User: The target is a DUF1905 domain-containing protein from Agreia bicolorata.

Target sequence: MKPVIFDAQLYSLPSTNAWVFVSLPLDASDEIRERTSVPRPGFGSVYVTATIGSTTWTTSIFPESGGGPYVLPVKKTVRSAEGIAVGDTATVTVEIDLSRY

Starting nanobody, numbered sequentially: QVQLQESGGGLVQAGGSLRLSCAASGRVDDIQIMGWYRQAPGKERELVATIFFLLRTKYADSVRGRFTIARDNAKNTVYLQMNSLNPEDTAVYYCNAKQHVGRGLEPVSYWGQGTQVTVSS

Here is the predicted structure of the unmutated complex.
């Protein structure tokens, strides 16, 4: 799958306390969902390599219920390194090795 | 670089209850899954329950309806409420946390040292 490049606003969810996210575009989310549909252990996670600015890290993206966008956690070390916070917009690159699914 | 500290184990009579706690410390960013495993003497370690940071849960069939896992994301702490205990629940209970670190694709598992739960008949 080609890298997904998008702008997104950082947000938090009340139920997650201190966790910060961006949402992937819906069209990219639909393609990821289709191409990773093989049943597997876990909570529907997909391993990704993410990049914001000069910081690249690995994590998992997770589907929202009901076929919505995948969400990408943006951990504190990344936010600190890039000087970004909840409410800011960042350009995000997400890369997935689909051969793993 | 994550340390897990379990507490709450002990001796309890059949039908009783215990609540296990496990606190993660150190570099605790991006711990997406926490959970409890157990190992009885002569048996392999088995999953008891896991909880995602979005609070979705999974349970082993043998504990479903009796055990409840809960998670406090602010404290990086997971709890296991164990009700209606029976002697077959006797085991060492281990906390587990799965954290994404560095550039490795798969998360790293961290394990606590375990806490003994003994259920007498």
């Amino acid at each position: 799958m080609k890298p997904v490049i998008f702008d997104a606003q950082l947000y938090s969810l009340p139920s997650t306390n201190a966790w910060v996210f961006v949402s992937l575009p819906l069209d990219a989310s639909d393609e990821i969902r289709e191409r990773t549909s093989v049943p597997r252990p876990g909570f529907g996670s997909v391993y990704v390599t993410a990049t914001i600015g000069s910081t690249t890290w690995t994590t998992s993206i997770f589907p929202e219920s009901g076929g919505g966008p995948y969400v990408l956690p943006v951990k504190k070390t990344v936010r600190s390194a890039e000087g970004i916070a909840v409410g800011d917009t960042a350009t995000v690159t997400v890369e997935i090795d689909l051969s793993r699914y | 670089q994550v340390q897990l500290q379990e507490s709450g184990g002990g001796l309890v009579q059949a039908g009783g209850s215990l609540r296990l706690s496990c606190a993660a410390s150190g570099r605790v960013d991006d711990i997406q899954i926490m959970g409890w495993y157990r190992q009885a003497p002569g048996k392999e370690r088995e999953l008891v329950a896991t909880i995602f940071f979005l609070l979705r849960t999974k349970y082993a069939d043998s504990v479903r309806g009796r055990f409840t896992i809960a998670r406090d994301n602010a404290k990086n702490t997971v709890y296991l409420q164990m009700n209606s205990l029976n002697p077959e629940d006797t085991a060492v209970y281990y906390c587990n946390a799965k954290q994404h670190v560095g550039r490795g694709l798969e998360p790293v598992s961290y394990w606590g040292q375990g806490t003994q739960v003994t259920v007498s008949s």

Model: All structures and binding effects here are computed, so experiments might show something different.

User: The first trial introduces D29W, Q32N and K58Y into the binder. What happens to binding?

Model: Predicted binding falls sharply. In CDR1, D29 hydrogen-bonds to the backbone of target K76 and T77, while Q32 bonds to target T59. K58 in CDR2 bonds to the backbone of target G42. The variant has no reliable pose, so the loss cannot be traced to one substitution.

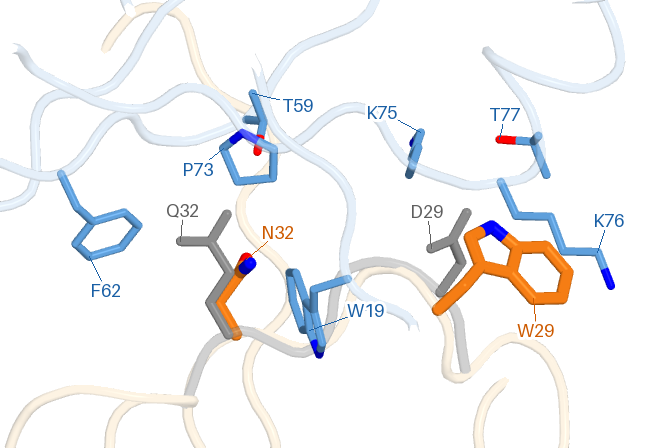
D29W and Q32N are overlaid on the parent's pose near target T59, K76 and T77, with old side chains gray, new ones orange and target residues blue. Throughout, dashed lines are the polar contacts of just the one model drawn; the text counts only contacts that most of the models share.

User: Do I51N, F53M and R103Q make a better or a worse binder?

Model: A worse one, by prediction. In CDR2, M53 keeps the contacts F53 makes with target W19, F21, F62 and P73, and positions 51 and 103 are marginal before and after. Binder D29 loses its hold on target K75 and K76, which may contribute, although binder L54 and L55 gain contact with target T16.

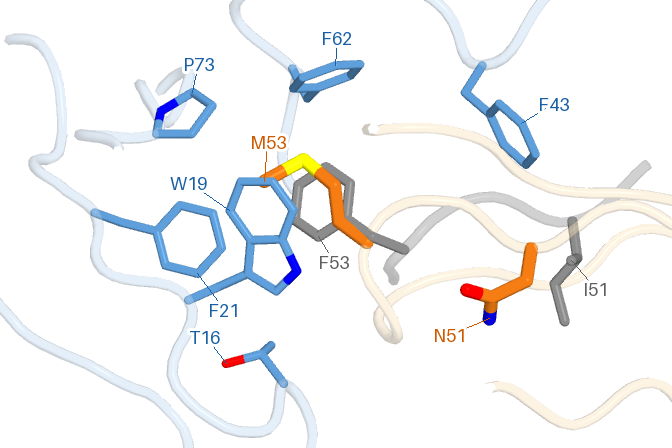
F53M and I51N are shown with target W19, F21, F43, F62 and P73.

User: Would I33P with T50E hurt the binder's grip?

Model: Yes, the expected weakening is large. Binder I33 rests against target F43, and T50 grazes the same ring. Proline could distort CDR1, and glutamate could bring charge into a nonpolar spot, but no dependable pose emerges to test either idea.

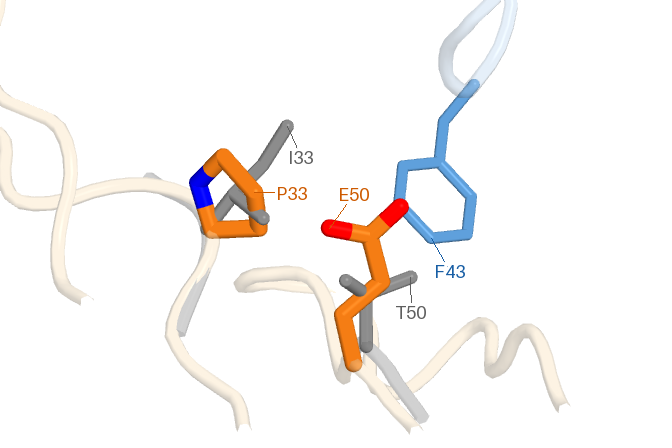
I33P and T50E are overlaid on the parent's pose beside target F43.

User: Do F52I, T57F and G102S leave affinity intact?

Model: No, predicted affinity drops. In the parent, F52 lies against target F43 and F62, T57 brushes F43, and the backbone of G102 in CDR3 bonds to target T58. The variant cannot be placed with confidence, leaving the cause open.

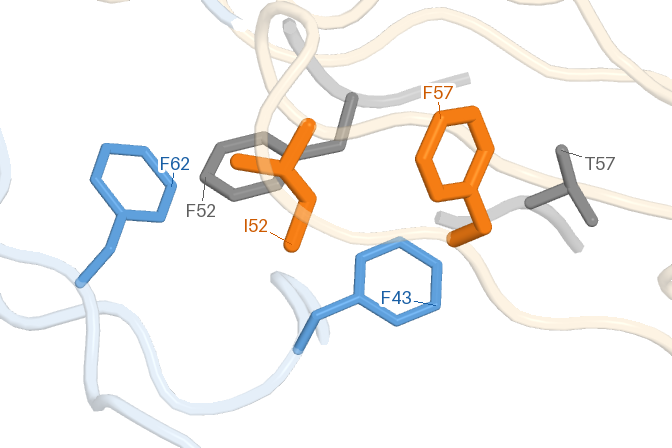
F52I and T57F appear with target F43 and F62.

User: How would you describe the impact of I31D and L55Y?

Model: Strongly negative, in the prediction. Binder I31 only skims target W19, and L55 only skims target S15, so these contacts do not explain the loss of a reliable pose. Aspartate might be awkward just after the binder's acidic D29 and D30.

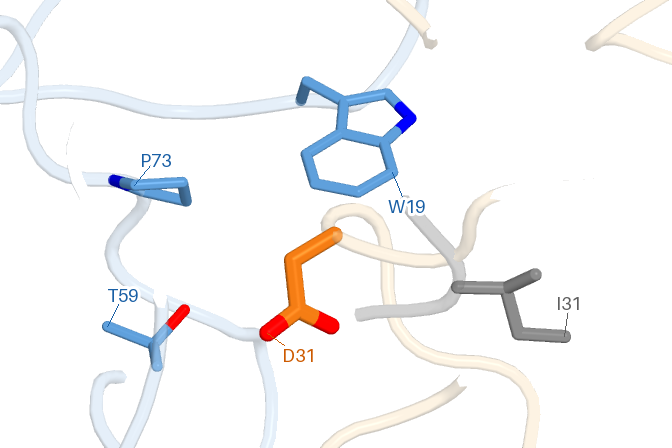
I31D is overlaid on the parent's pose near target W19, T59 and P73.

User: Briefly, what is the expected effect of Q32F?

Model: It is expected to diminish binding. Binder Q32 touches target W19 and F62 while hydrogen-bonding to T59. Phenylalanine might seem suited to those aromatic neighbors, but it is bulkier and cannot make that bond. The new pose is uncertain, though this lone substitution suggests that the site prefers the slender, polar glutamine.

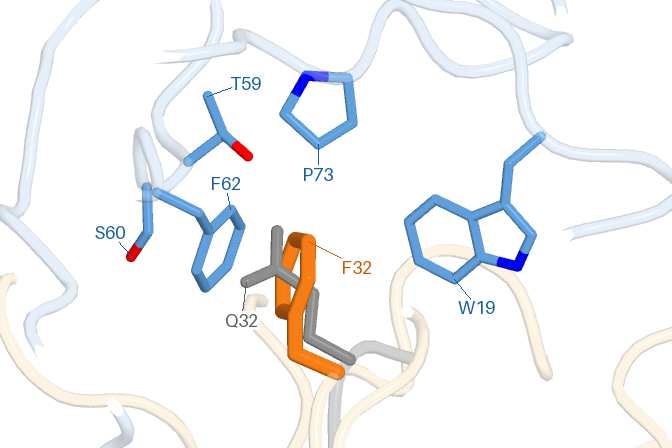
Q32F is shown among target W19, T59, S60 and F62.

User: Suppose D29S and R56N go in. What happens to binding?

Model: Modelled binding decreases greatly. Binder D29 sits against target K75 and K76, while R56 lies along target F43 and bonds to the backbone of P63. Both replacements are shorter and uncharged, so lost reach or charge may matter, but the model finds no convincing arrangement.

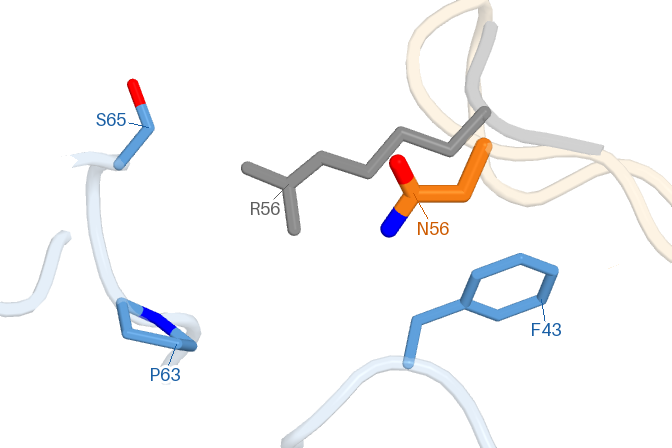
R56N is overlaid on the parent's pose near target F43, P63 and S65.

User: Is the binder better or worse with F52N and F53P?

Model: Much better, as predicted, and this becomes the parent. N52 still meets target F43 and F62, and P53 keeps W19, F21 and F62 while giving up P73. Other binder residues gain contacts: I33 with target F62, T50 with F43 and L54 with F21. Binder G102 loses its bond to target T58. Removing the bulky rings may let the neighbors settle onto the aromatic patch, though neither substitution can claim the gain alone.

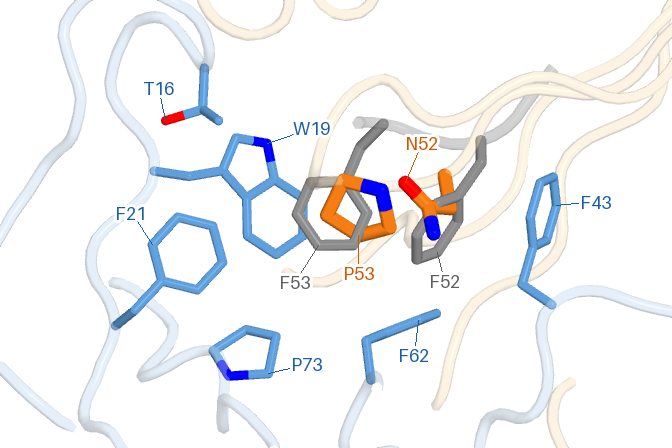
F53P and F52N are shown against target W19, F21, F43 and F62.

User: Would P107R hurt the grip?

Model: No, it is predicted to improve it, and it is carried forward. In CDR3, P107 simply rests on target Y47. Arginine keeps that contact and adds hydrogen bonds to target S45 and S60, probably because its long chain can lie along the ring while its tip reaches both serines. Binder I33 also picks up target G42, as binder K58 loses its bond there.

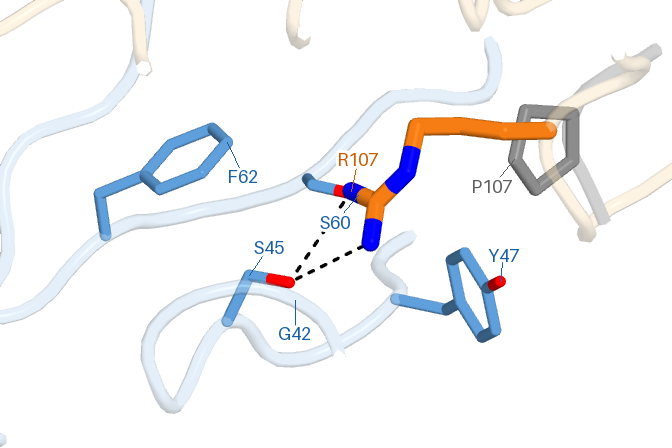
P107R appears with target S45, Y47 and S60.

User: Is affinity intact after P53L, R103G and G104K?

Model: Computed affinity actually increases, making this the new parent. L53 covers target W19, F21 and F62 and regains P73, although binder I33 slips off F62. Position 103 gives up a faint touch on target T58, and K104 keeps the backbone bond that G104 makes to it. Leucine may fill the hydrophobic patch more fully, but the three substitutions share the result.

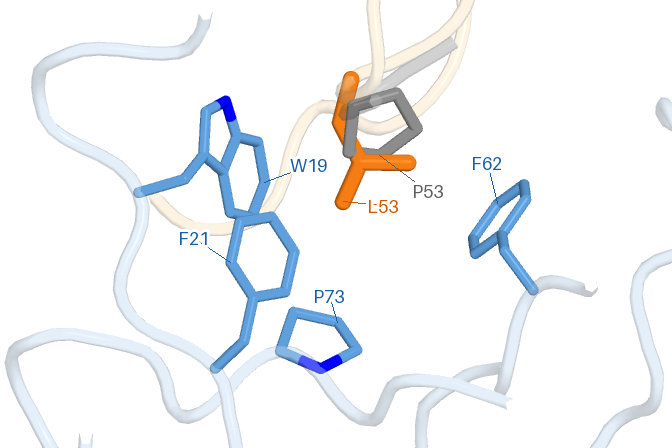
P53L is shown with target W19, F21, F62 and P73.

User: What is the impact of I33F, L53I and L105I?

Model: Negative, according to the prediction. F33 adds target F62 to its contacts with G42 and F43, and I53 keeps leucine's partners. In CDR3, I105 adds target V48 and T58 to Y47 and R100. Binder N73, in the framework, loses a hydrogen bond to target W19, but the contacts mostly broaden and do not account for the decline.

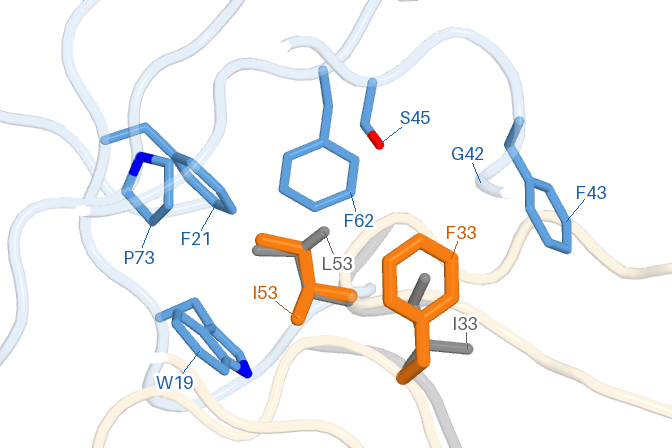
L53I and I33F appear with target W19, F21, F43 and F62.

User: In short, what should I expect from L55F and H100R?

Model: Expect greatly diminished binding. Binder L55 touches target S15. Binder H100, in CDR3, nestles against target Y47 and T59 and bonds to both the backbone and side chain of S60. Arginine may be too long for that arrangement, but the variant lacks a trustworthy pose, and L55F could also be responsible.

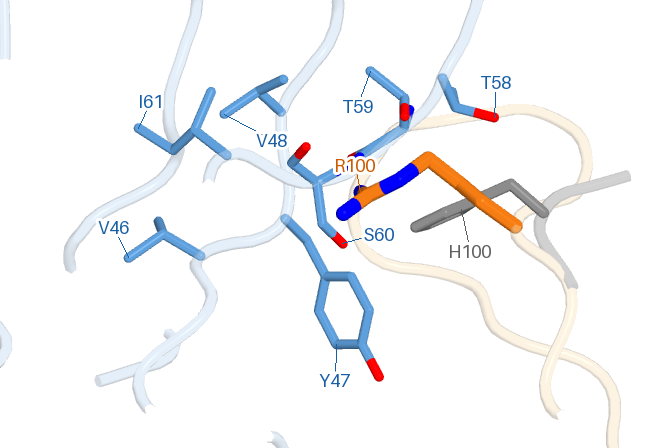
H100R is overlaid on the parent's pose near target Y47, T59 and S60.

User: If T57I is introduced, what happens to binding?

Model: Predicted binding stays about level, and the parent is kept. Either side chain at this CDR2 position only grazes target F43, so extra hydrophobicity seems to have little to work with. Binder N73 loses its bond to target W19 here too, suggesting that this bond is dispensable.

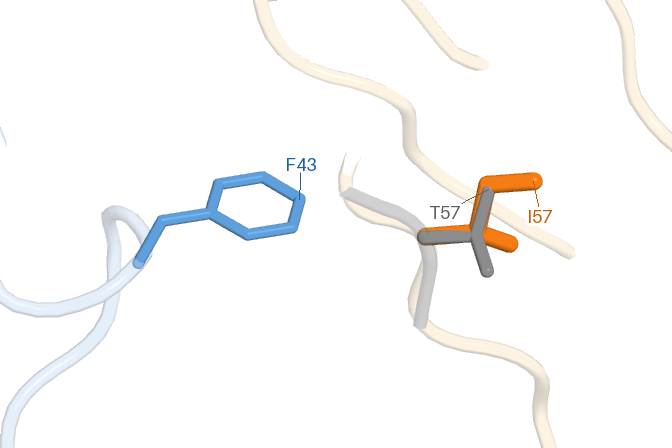
T57I is shown beside target F43.

User: Do D29S, Q32E and L53P give a better or a worse binder?

Model: A far worse one, the model says. S29 retains only a light touch on target K75, and P53 gives up target P73. E32 keeps its bond to target T59 and adds bonds to S60, while binder D30 forms a salt bridge with K75. These gains may come at the cost of burying E32's charge near target F62. Proline at 53 also features in an earlier improvement, so it is not inherently unsuitable.

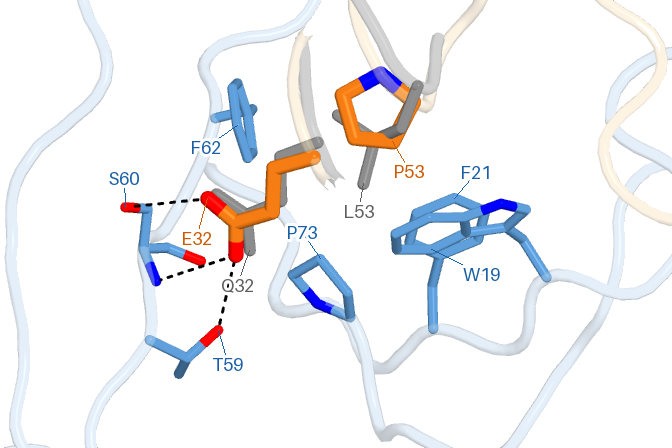
L53P and Q32E appear with target W19, F21, T59, S60, F62 and P73.

User: Would E106I with R107Y weaken the grip?

Model: Yes, substantially, in the prediction. Both new CDR3 residues still contact target Y47, but I106 cannot form E106's salt bridge with target R100, and Y107 loses the bonds to target S45 and S60. Binder D29 also leaves target K75. Contact with Y47 apparently cannot make up for the missing polar interactions.

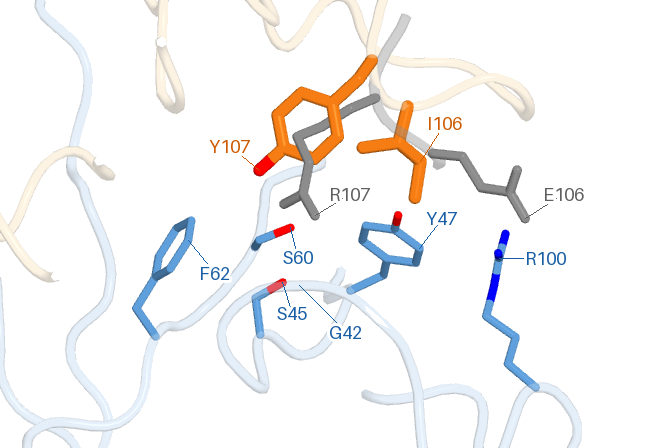
R107Y and E106I are shown with target S45, Y47, S60 and R100.

User: Does affinity survive N52G, L105M and R107N?

Model: No, computed affinity drops steeply. In the parent, N52 meets target F43 and F62, L105 lies against target Y47 and R100, and R107 reaches S45 and S60. Glycine has no side chain to offer, and asparagine is much shorter than arginine, but with no settled pose these remain possible explanations.

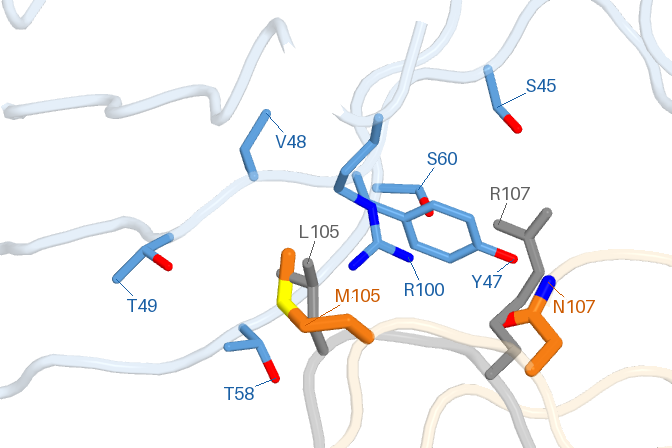
L105M and R107N appear with target S45, Y47, S60 and R100.

User: How would you describe the impact of R107K?

Model: Negative, by prediction. Lysine preserves the charge and a bond to target S60, but loses S45 and the contact with Y47. Binder N73's bond to target W19 also goes. Since this is the only substitution, arginine's flat, branched tip probably provides something that charge alone does not.

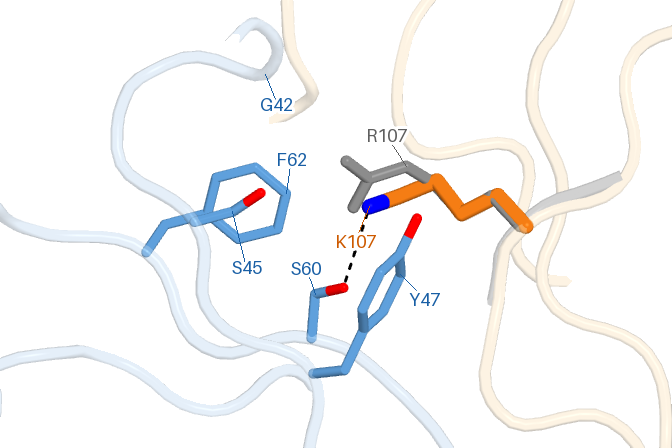
R107K is shown with target S45, Y47 and S60.

User: Which design is best overall, and what does this target want?

Model: The best carries F52N, F53L, R103G, G104K and P107R. Its interface is modelled with confidence, and it is predicted to bind far better than the starting design.

Final sequence: QVQLQESGGGLVQAGGSLRLSCAASGRVDDIQIMGWYRQAPGKERELVATINLLLRTKYADSVRGRFTIARDNAKNTVYLQMNSLNPEDTAVYYCNAKQHVGGKLERVSYWGQGTQVTVSS

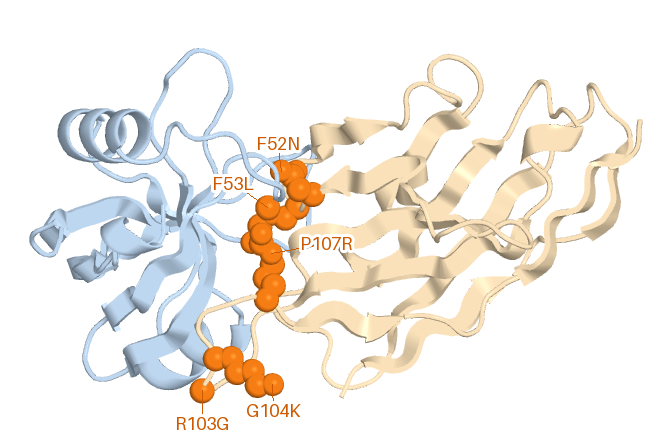
The final complex has the target in pale blue, the binder in pale orange and side chains that differ from the start as orange spheres.

The predictions favor covering the target's aromatic patch with modestly sized CDR2 side chains: N52 against F43 and F62, L53 against W19, F21, F62 and P73, and L54 against F21 and V71. Binder I33 and T50 add contact with F43.

Beside that patch, they favor well-matched polar groups. The clearest evidence supports binder R107, reaching target S45, Y47 and S60, and binder Q32, bonding to target T59. With less direct support, they favor keeping binder D29 and D30 by target K75, binder H100 at target S60, and binder L105 and E106 against target Y47 and R100.

They disfavor phenylalanine at 32, lysine at 107, and replacing E106 and R107 together with largely nonpolar residues. Extra hydrophobicity at 57 brings no predicted gain, and broader contact alone does not reliably make a better design.